# Reshaping a minibinder against a SIMPL domain protein

A glycine flanked by two more glycines sits in the middle of this binding site, where the target's backbone has no side chains to cover it. The target is a SIMPL domain-containing protein from Hyphomicrobiales, and the binder has 75 residues.

Target sequence: MPKTLLPLALAAAIALPGFARAADPLPPPRIIVSGEGEASAAPDLAVLSLSVMREAKTARAALDAGNDAMAAVIAAMKSAGIEDRDLQTGGLQINPRYNYTNKPDGNQEAELVAYQVTNTLTVRIRNIDKTGELLDKAVSLGVNQGGGISFSNEDPSKTLTEARKKAVADAMAKARTLAEAAGVSVGRVLEIVDQNMAPMPMPMSAKSFDSARAAVPVEAGENSYKVQVNVTFELK

Starting binder: SDEAYFRRFREEARRLMRSDAPNVLFWGVNPETGRLAYFALNLDEDPRRQLEALLERYRGDPFAARAVREMLAAL

A model of the two together, with the target as the first chain:
Amino acid sequence: MPKTLLPLALAAAIALPGFARAADPLPPPRIIVSGEGEASAAPDLAVLSLSVMREAKTARAALDAGNDAMAAVIAAMKSAGIEDRDLQTGGLQINPRYNYTNKPDGNQEAELVAYQVTNTLTVRIRNIDKTGELLDKAVSLGVNQGGGISFSNEDPSKTLTEARKKAVADAMAKARTLAEAAGVSVGRVLEIVDQNMAPMPMPMSAKSFDSARAAVPVEAGENSYKVQVNVTFELK
Amino acid sequence: SDEAYFRRFREEARRLMRSDAPNVLFWGVNPETGRLAYFALNLDEDPRRQLEALLERYRGDPFAARAVREMLAAL
């Protein structure tokens, strides 16, 4: 059977169970609806991950070279106006690098040839329009590993509140439409269940870039937040 | 080497793909040319399909194609 108005009929059936006694009150008739709401906000934060890798024959020399490169990048970010609270180093790794040579006896020989030091700077950028310029500057100073930029809202609570209000309004409108069609009216709210998951951003237009252009094109798009609620109303 | 570069690239891509930020831009520096390459993705709308389209677009660019394959492997 396809989905029908059976939930209302089933609720009425439930109101009659076990009933040994005519005086037992019946549960109130009710309707359960799902409401959706959506609100958008432009991103106000870009998070840029910048990694330097340096290699040397000793771990100390590789570390010193990596530290010098990182210090230059940090200084450039500060000169561009990035505050200390928006700069964080992390992910320091020191790894030996080996060459492998097959020997005539079929065994493989490993030779330590260098140490690789990788360190990562996380940059929080509050002026998103500067993101491309800052990446270009970092690369010019010796950032030599790939990375990513994410665009987010530092505090989405206002946007989520808007979406929640719309979701409840949508549930209310649905309940009224259904109740009217059934010849009854919507009463008081009996229950609200917030079914929210992690924010669900709307897609940017799918874009691909190449590096043939002079300036780094950065388009932050919009972040959309969709909220779903389930609301139970009494029917009158 | 190229392998070390792309291993690091995959690690960073995996980290970013597990973040809460849905709109991301991946970037890489071609070690032979020093040029930047950029790849914009929406992680909540079928990122595999987006990456497959980029792989086709960049089939003539071994560095970009390899970077896209690493991002696919990071999903």

The binder's first strand pairs with the target's strand around that glycine, G147, while its first helix and second strand lie alongside. Every structure and binding outcome here is a computer prediction, not a measurement. Each round tests a mutation on the incumbent, the best design so far.

1. Does W27Y hurt or help binding? The binder's W27, on the first strand, hydrogen-bonds backbone to backbone with G147 and spreads its rings over target residues including L50, L135 and V143. It helps predicted binding greatly, and this design becomes the incumbent. Tyrosine keeps the strand pairing and the L135 contact, and adds a hydrogen bond to the backbone of the target's S49. Its hydroxyl probably satisfies a polar group that tryptophan could not.

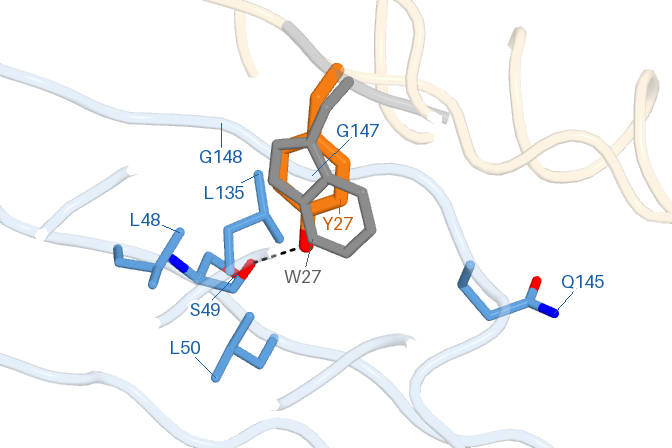
W27Y near target residues S49, L135 and G147, with the old side chain in gray, the new one in orange and the target in blue. The close-ups each come from a single predicted structure, whose polar contacts are dashed; some don't hold up in repeat predictions, and the text doesn't count them.

2. Does F26T push affinity up or down? F26, next door on the binder's strand, only grazes the target's G147 and G148. Predicted affinity goes sharply down. The variant has no reliable docked position, so contacts cannot explain the loss. Threonine's polar, branched side chain may disturb how this strand sits in the binder.

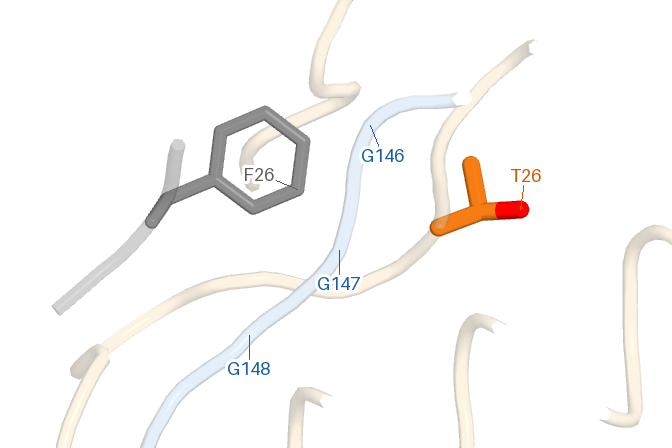
F26T, overlaid on the incumbent's pose, beside target residues G146, G147 and G148.

3. How does Y27H affect binding? The binder's Y27 lies against the target's L135 and bonds to the S49 backbone. Computed binding is severely impaired, and again no convincing complex emerges. Histidine is aromatic and can form hydrogen bonds, but it is probably too short to reach S49 and too polar for L135.

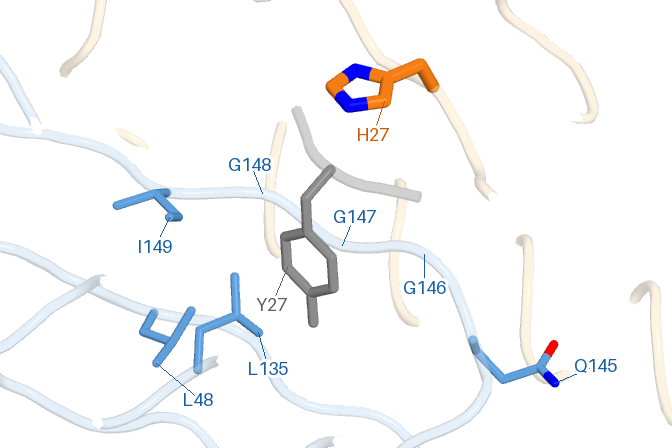
Y27H, overlaid on the incumbent's pose, near target residues L48, L135 and G147.

4. Which way does binding move with P22A? P22, in the loop before the binder's first strand, just brushes the target's P201. Upward, the prediction says, and the mutation joins the incumbent. Alanine makes no lasting target contact, so the interface offers no explanation. Releasing proline's backbone constraint may let the loop settle more comfortably.

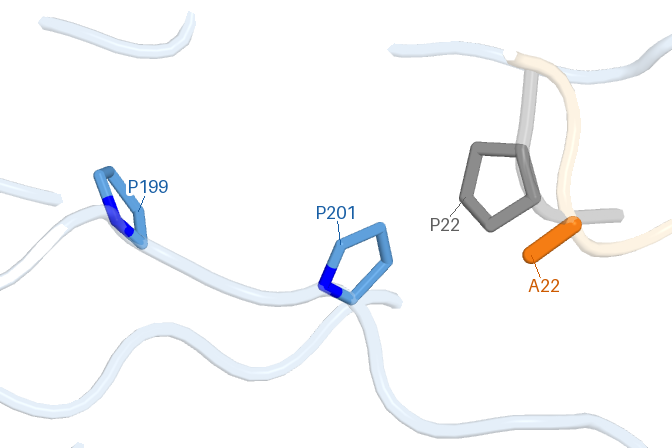
P22A beside target residues P199 and P201.

5. Does R8H help or hurt? R8, on the binder's first helix, skims the target's M53, Q116, T118 and Q145. It helps modelled binding, and the incumbent now carries W27Y/P22A/R8H. Histidine hydrogen-bonds to the target's S51 and nestles against T118 and Q145. A compact ring likely fits this polar patch better than a long, mobile arginine.

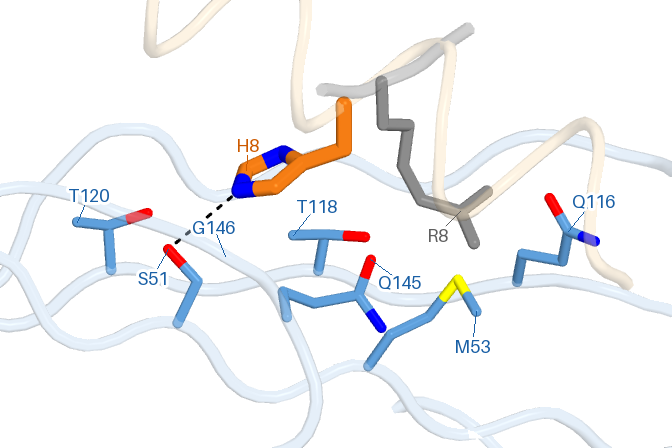
R8H among target residues S51, T118 and Q145.

6. Would G28N raise or lower affinity? G28, on the binder's first strand, makes only glancing contact with the target's G146. Neither, it seems: predicted affinity holds, and the incumbent stays. Asparagine touches G146 just as lightly, so its amide apparently finds no partner on the target.

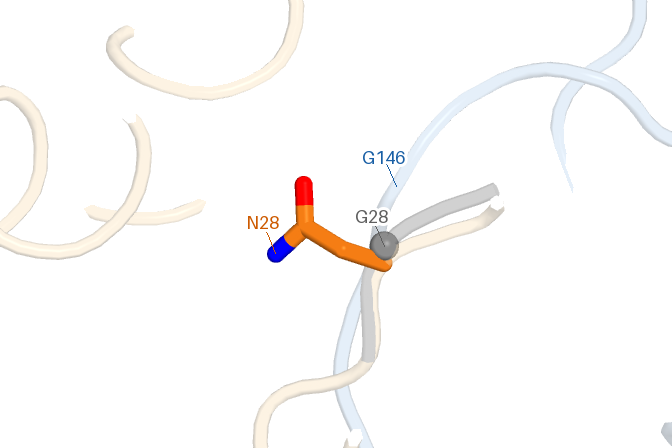
G28N beside target residue G146.

7. What is the binding outcome of A40V? A40, on the binder's second strand, rests against the target's F209. Computed binding is essentially unchanged, so alanine remains. Valine meets K207 and S208 instead, which looks like an even trade along the same target loop.

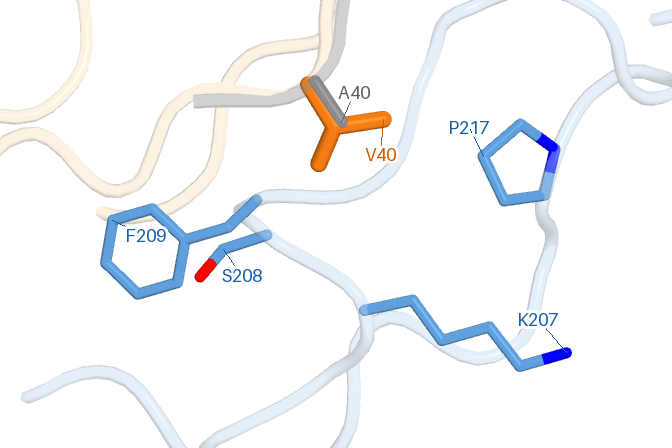
A40V near target residues K207, S208 and F209.

8. In which direction does D44S take binding? D44, in a binder loop, barely reaches the target's P203. Nowhere; the prediction stays flat and the mutation is dropped. Serine grazes P201 and P203. Proline side chains offer neither a charge nor a hydrogen-bond partner, which may be why the swap matters so little.

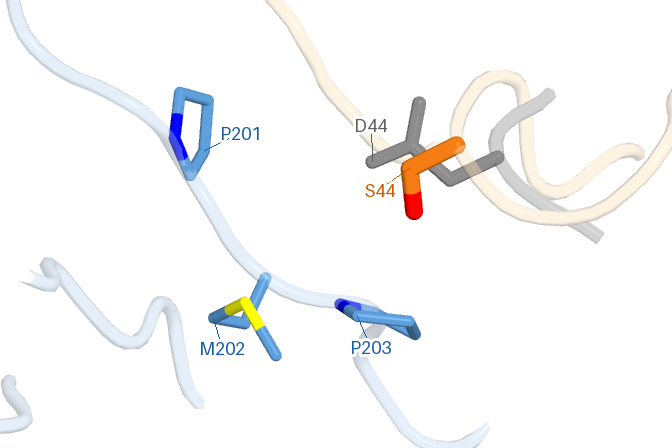
D44S near target residues P201, M202 and P203.

9. Is Y5K a help or a hindrance? Y5, early in the binder's first helix, leans on the target's Q145. It hurts predicted binding badly. Lysine still reaches Q145, and contacts even appear elsewhere, such as the binder's R35 against the target's S211, so the contacts alone do not explain the drop. A flat ring may cover glutamine better than a flexible, charged chain does.

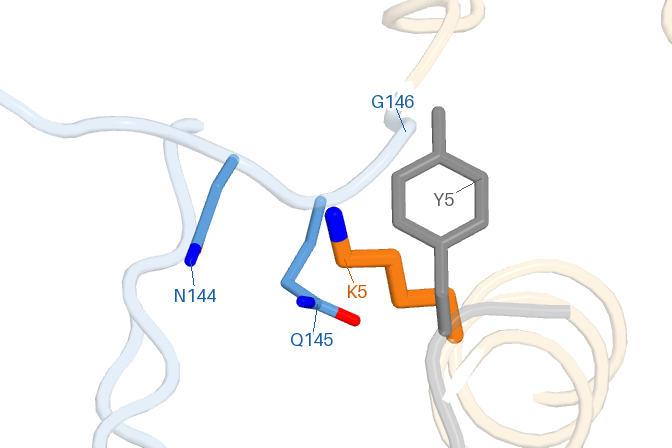
Y5K beside target residues N144, Q145 and G146.

10. Does E12L send affinity up or down? E12, on the same helix, hydrogen-bonds to the target's S49. Expected affinity goes far down. Leucine touches G147 but cannot make that bond. The binder's H8 also loses its bond to S51, and its L16 leaves G148, suggesting that glutamate helps hold the whole helix in place.

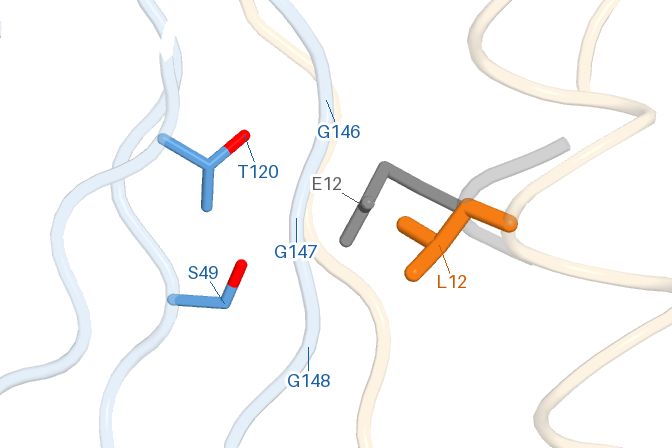
E12L near target residues S49, T120 and G147.

11. How does binding fare with L25F? The binder's L25 pairs its backbone with the target's I149 and tucks its side chain among I149, F209 and P217. Modelled binding is impaired, so leucine stays. Phenylalanine keeps the pairing but exchanges F209 for F151, while the binder's Y27 gains I149 and loses G148. The larger ring seems to shift a well-fitted cluster.

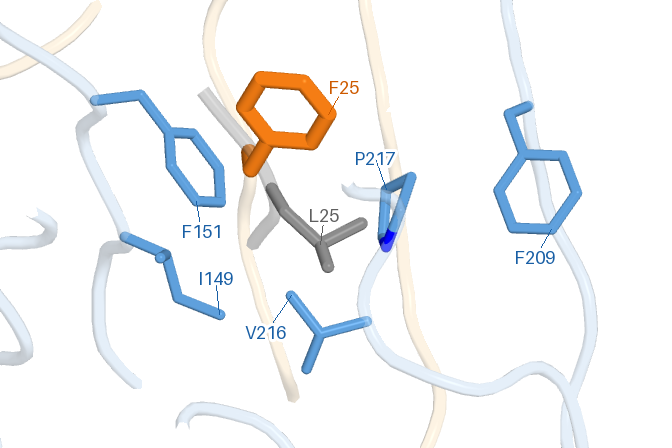
L25F among target residues I149, F151, F209 and P217.

12. Where does binding go with E45Y? E45, in a binder loop, has no persistent contact with the target. Predicted binding stays level, and the incumbent stands. Tyrosine settles against the target's P203, and the binder's Y58 gains a hydrogen bond to S208. These peripheral loop contacts may be too exposed to add much.

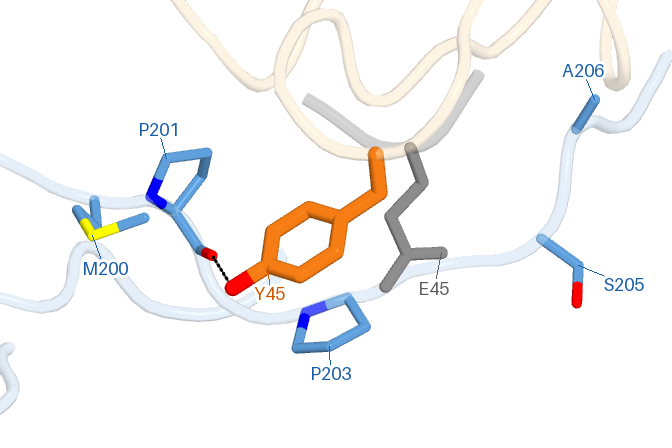
E45Y near target residues P201, P203 and S205.

13. With A22 and H8 in place, does Y27W hurt or help? The binder's Y27 still bonds to the S49 backbone and covers L135 and the target's glycines. It hurts computed binding heavily. Tryptophan touches a wider area but forfeits its position's bond to S49, and the binder's V29 and L36 lose the target's N144 and V139 respectively. A new bond from the binder's R15 to S49 does not make up for it. As in round 1, fit seems to matter more than bulk.

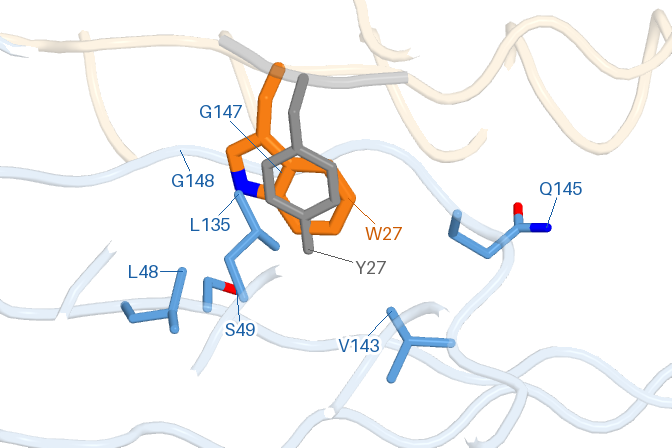
Y27W among target residues S49, L135, V143 and G147.

14. Does A22M nudge affinity up or down? The binder's loop residue A22 has no regular partner on the target. Neither direction, by the prediction, so alanine is kept. Methionine reaches the target's P201 and N223 to no evident benefit. That fits the idea that round 4 gained from removing proline.

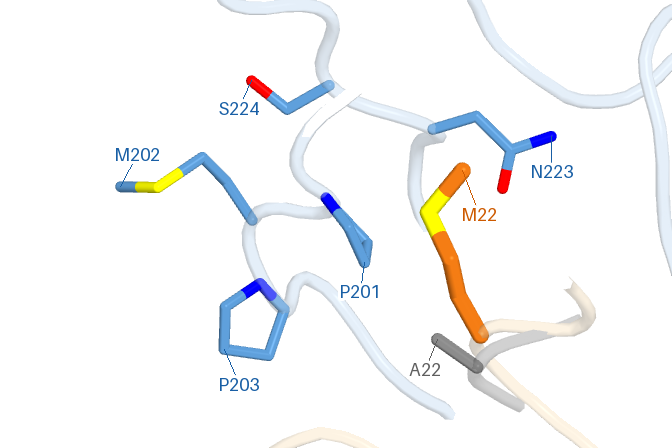
A22M near target residues P201, P203 and N223.

15. What does F26A do to binding? The binder's F26 lies lightly against the target's G147 and G148. Modelled binding is about the same, and the incumbent is retained. Alanine grazes the same glycines, while the binder's N23 picks up a bond to the backbone of the target's A220. The ring therefore looks dispensable, and round 2 probably reflects something about threonine itself.

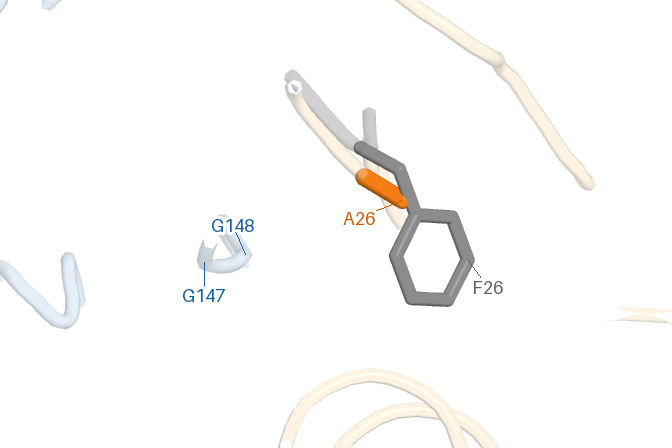
F26A beside target residues G147 and G148.

16. Which way does R57Y move binding? R57, on the binder's second helix, just brushes the target's F209 and D210. Nowhere; predicted binding is flat, and arginine stays. Tyrosine finds no stable contact, and the binder's L36 loses V139. This position appears to lie outside the working interface.

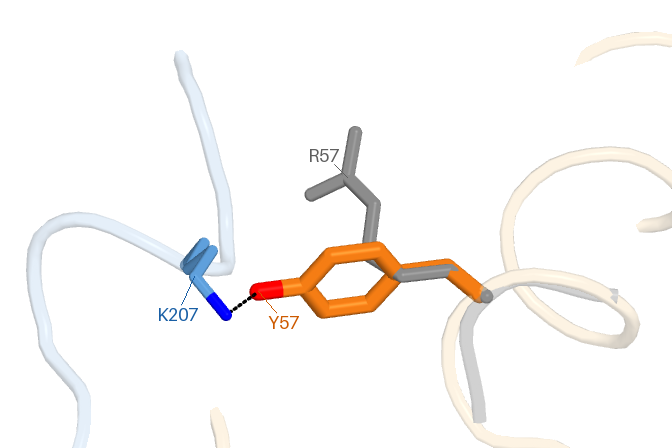
R57Y near target residue K207, with the earlier binder overlaid on the new pose.

The best design overall is W27Y/P22A/R8H, which has a confidently modelled interface and is predicted to bind far better than the starting binder.

Final binder: SDEAYFRHFREEARRLMRSDAANVLFYGVNPETGRLAYFALNLDEDPRRQLEALLERYRGDPFAARAVREMLAAL

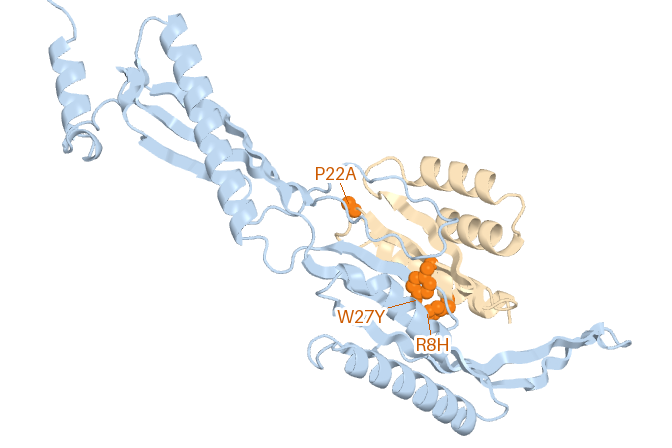
The final complex, with the target in pale blue, the binder in pale orange and the mutated side chains as orange spheres.

So what does this target want? The predictions favor a binder strand that pairs with the target's G147 and I149. It should carry leucine at 25 and tyrosine at 27, whose ring meets the target's L135 while its hydroxyl appears to reach the S49 backbone. On the binder's first helix, they favor tyrosine at 5 over the target's Q145, histidine at 8 for S51 and glutamate at 12 for S49. The binder's V29, L36 and Y38 add hydrophobic cover around the target's L135 and V139, though no round tests them.

The predictions argue against larger rings at binder positions 25 and 27, histidine at 27, threonine at 26, lysine at 5 and leucine at 12. At 22, alanine or methionine is preferable to proline. The mutations tried at 28, 40, 44, 45 and 57 make little computed difference, even when they add contacts.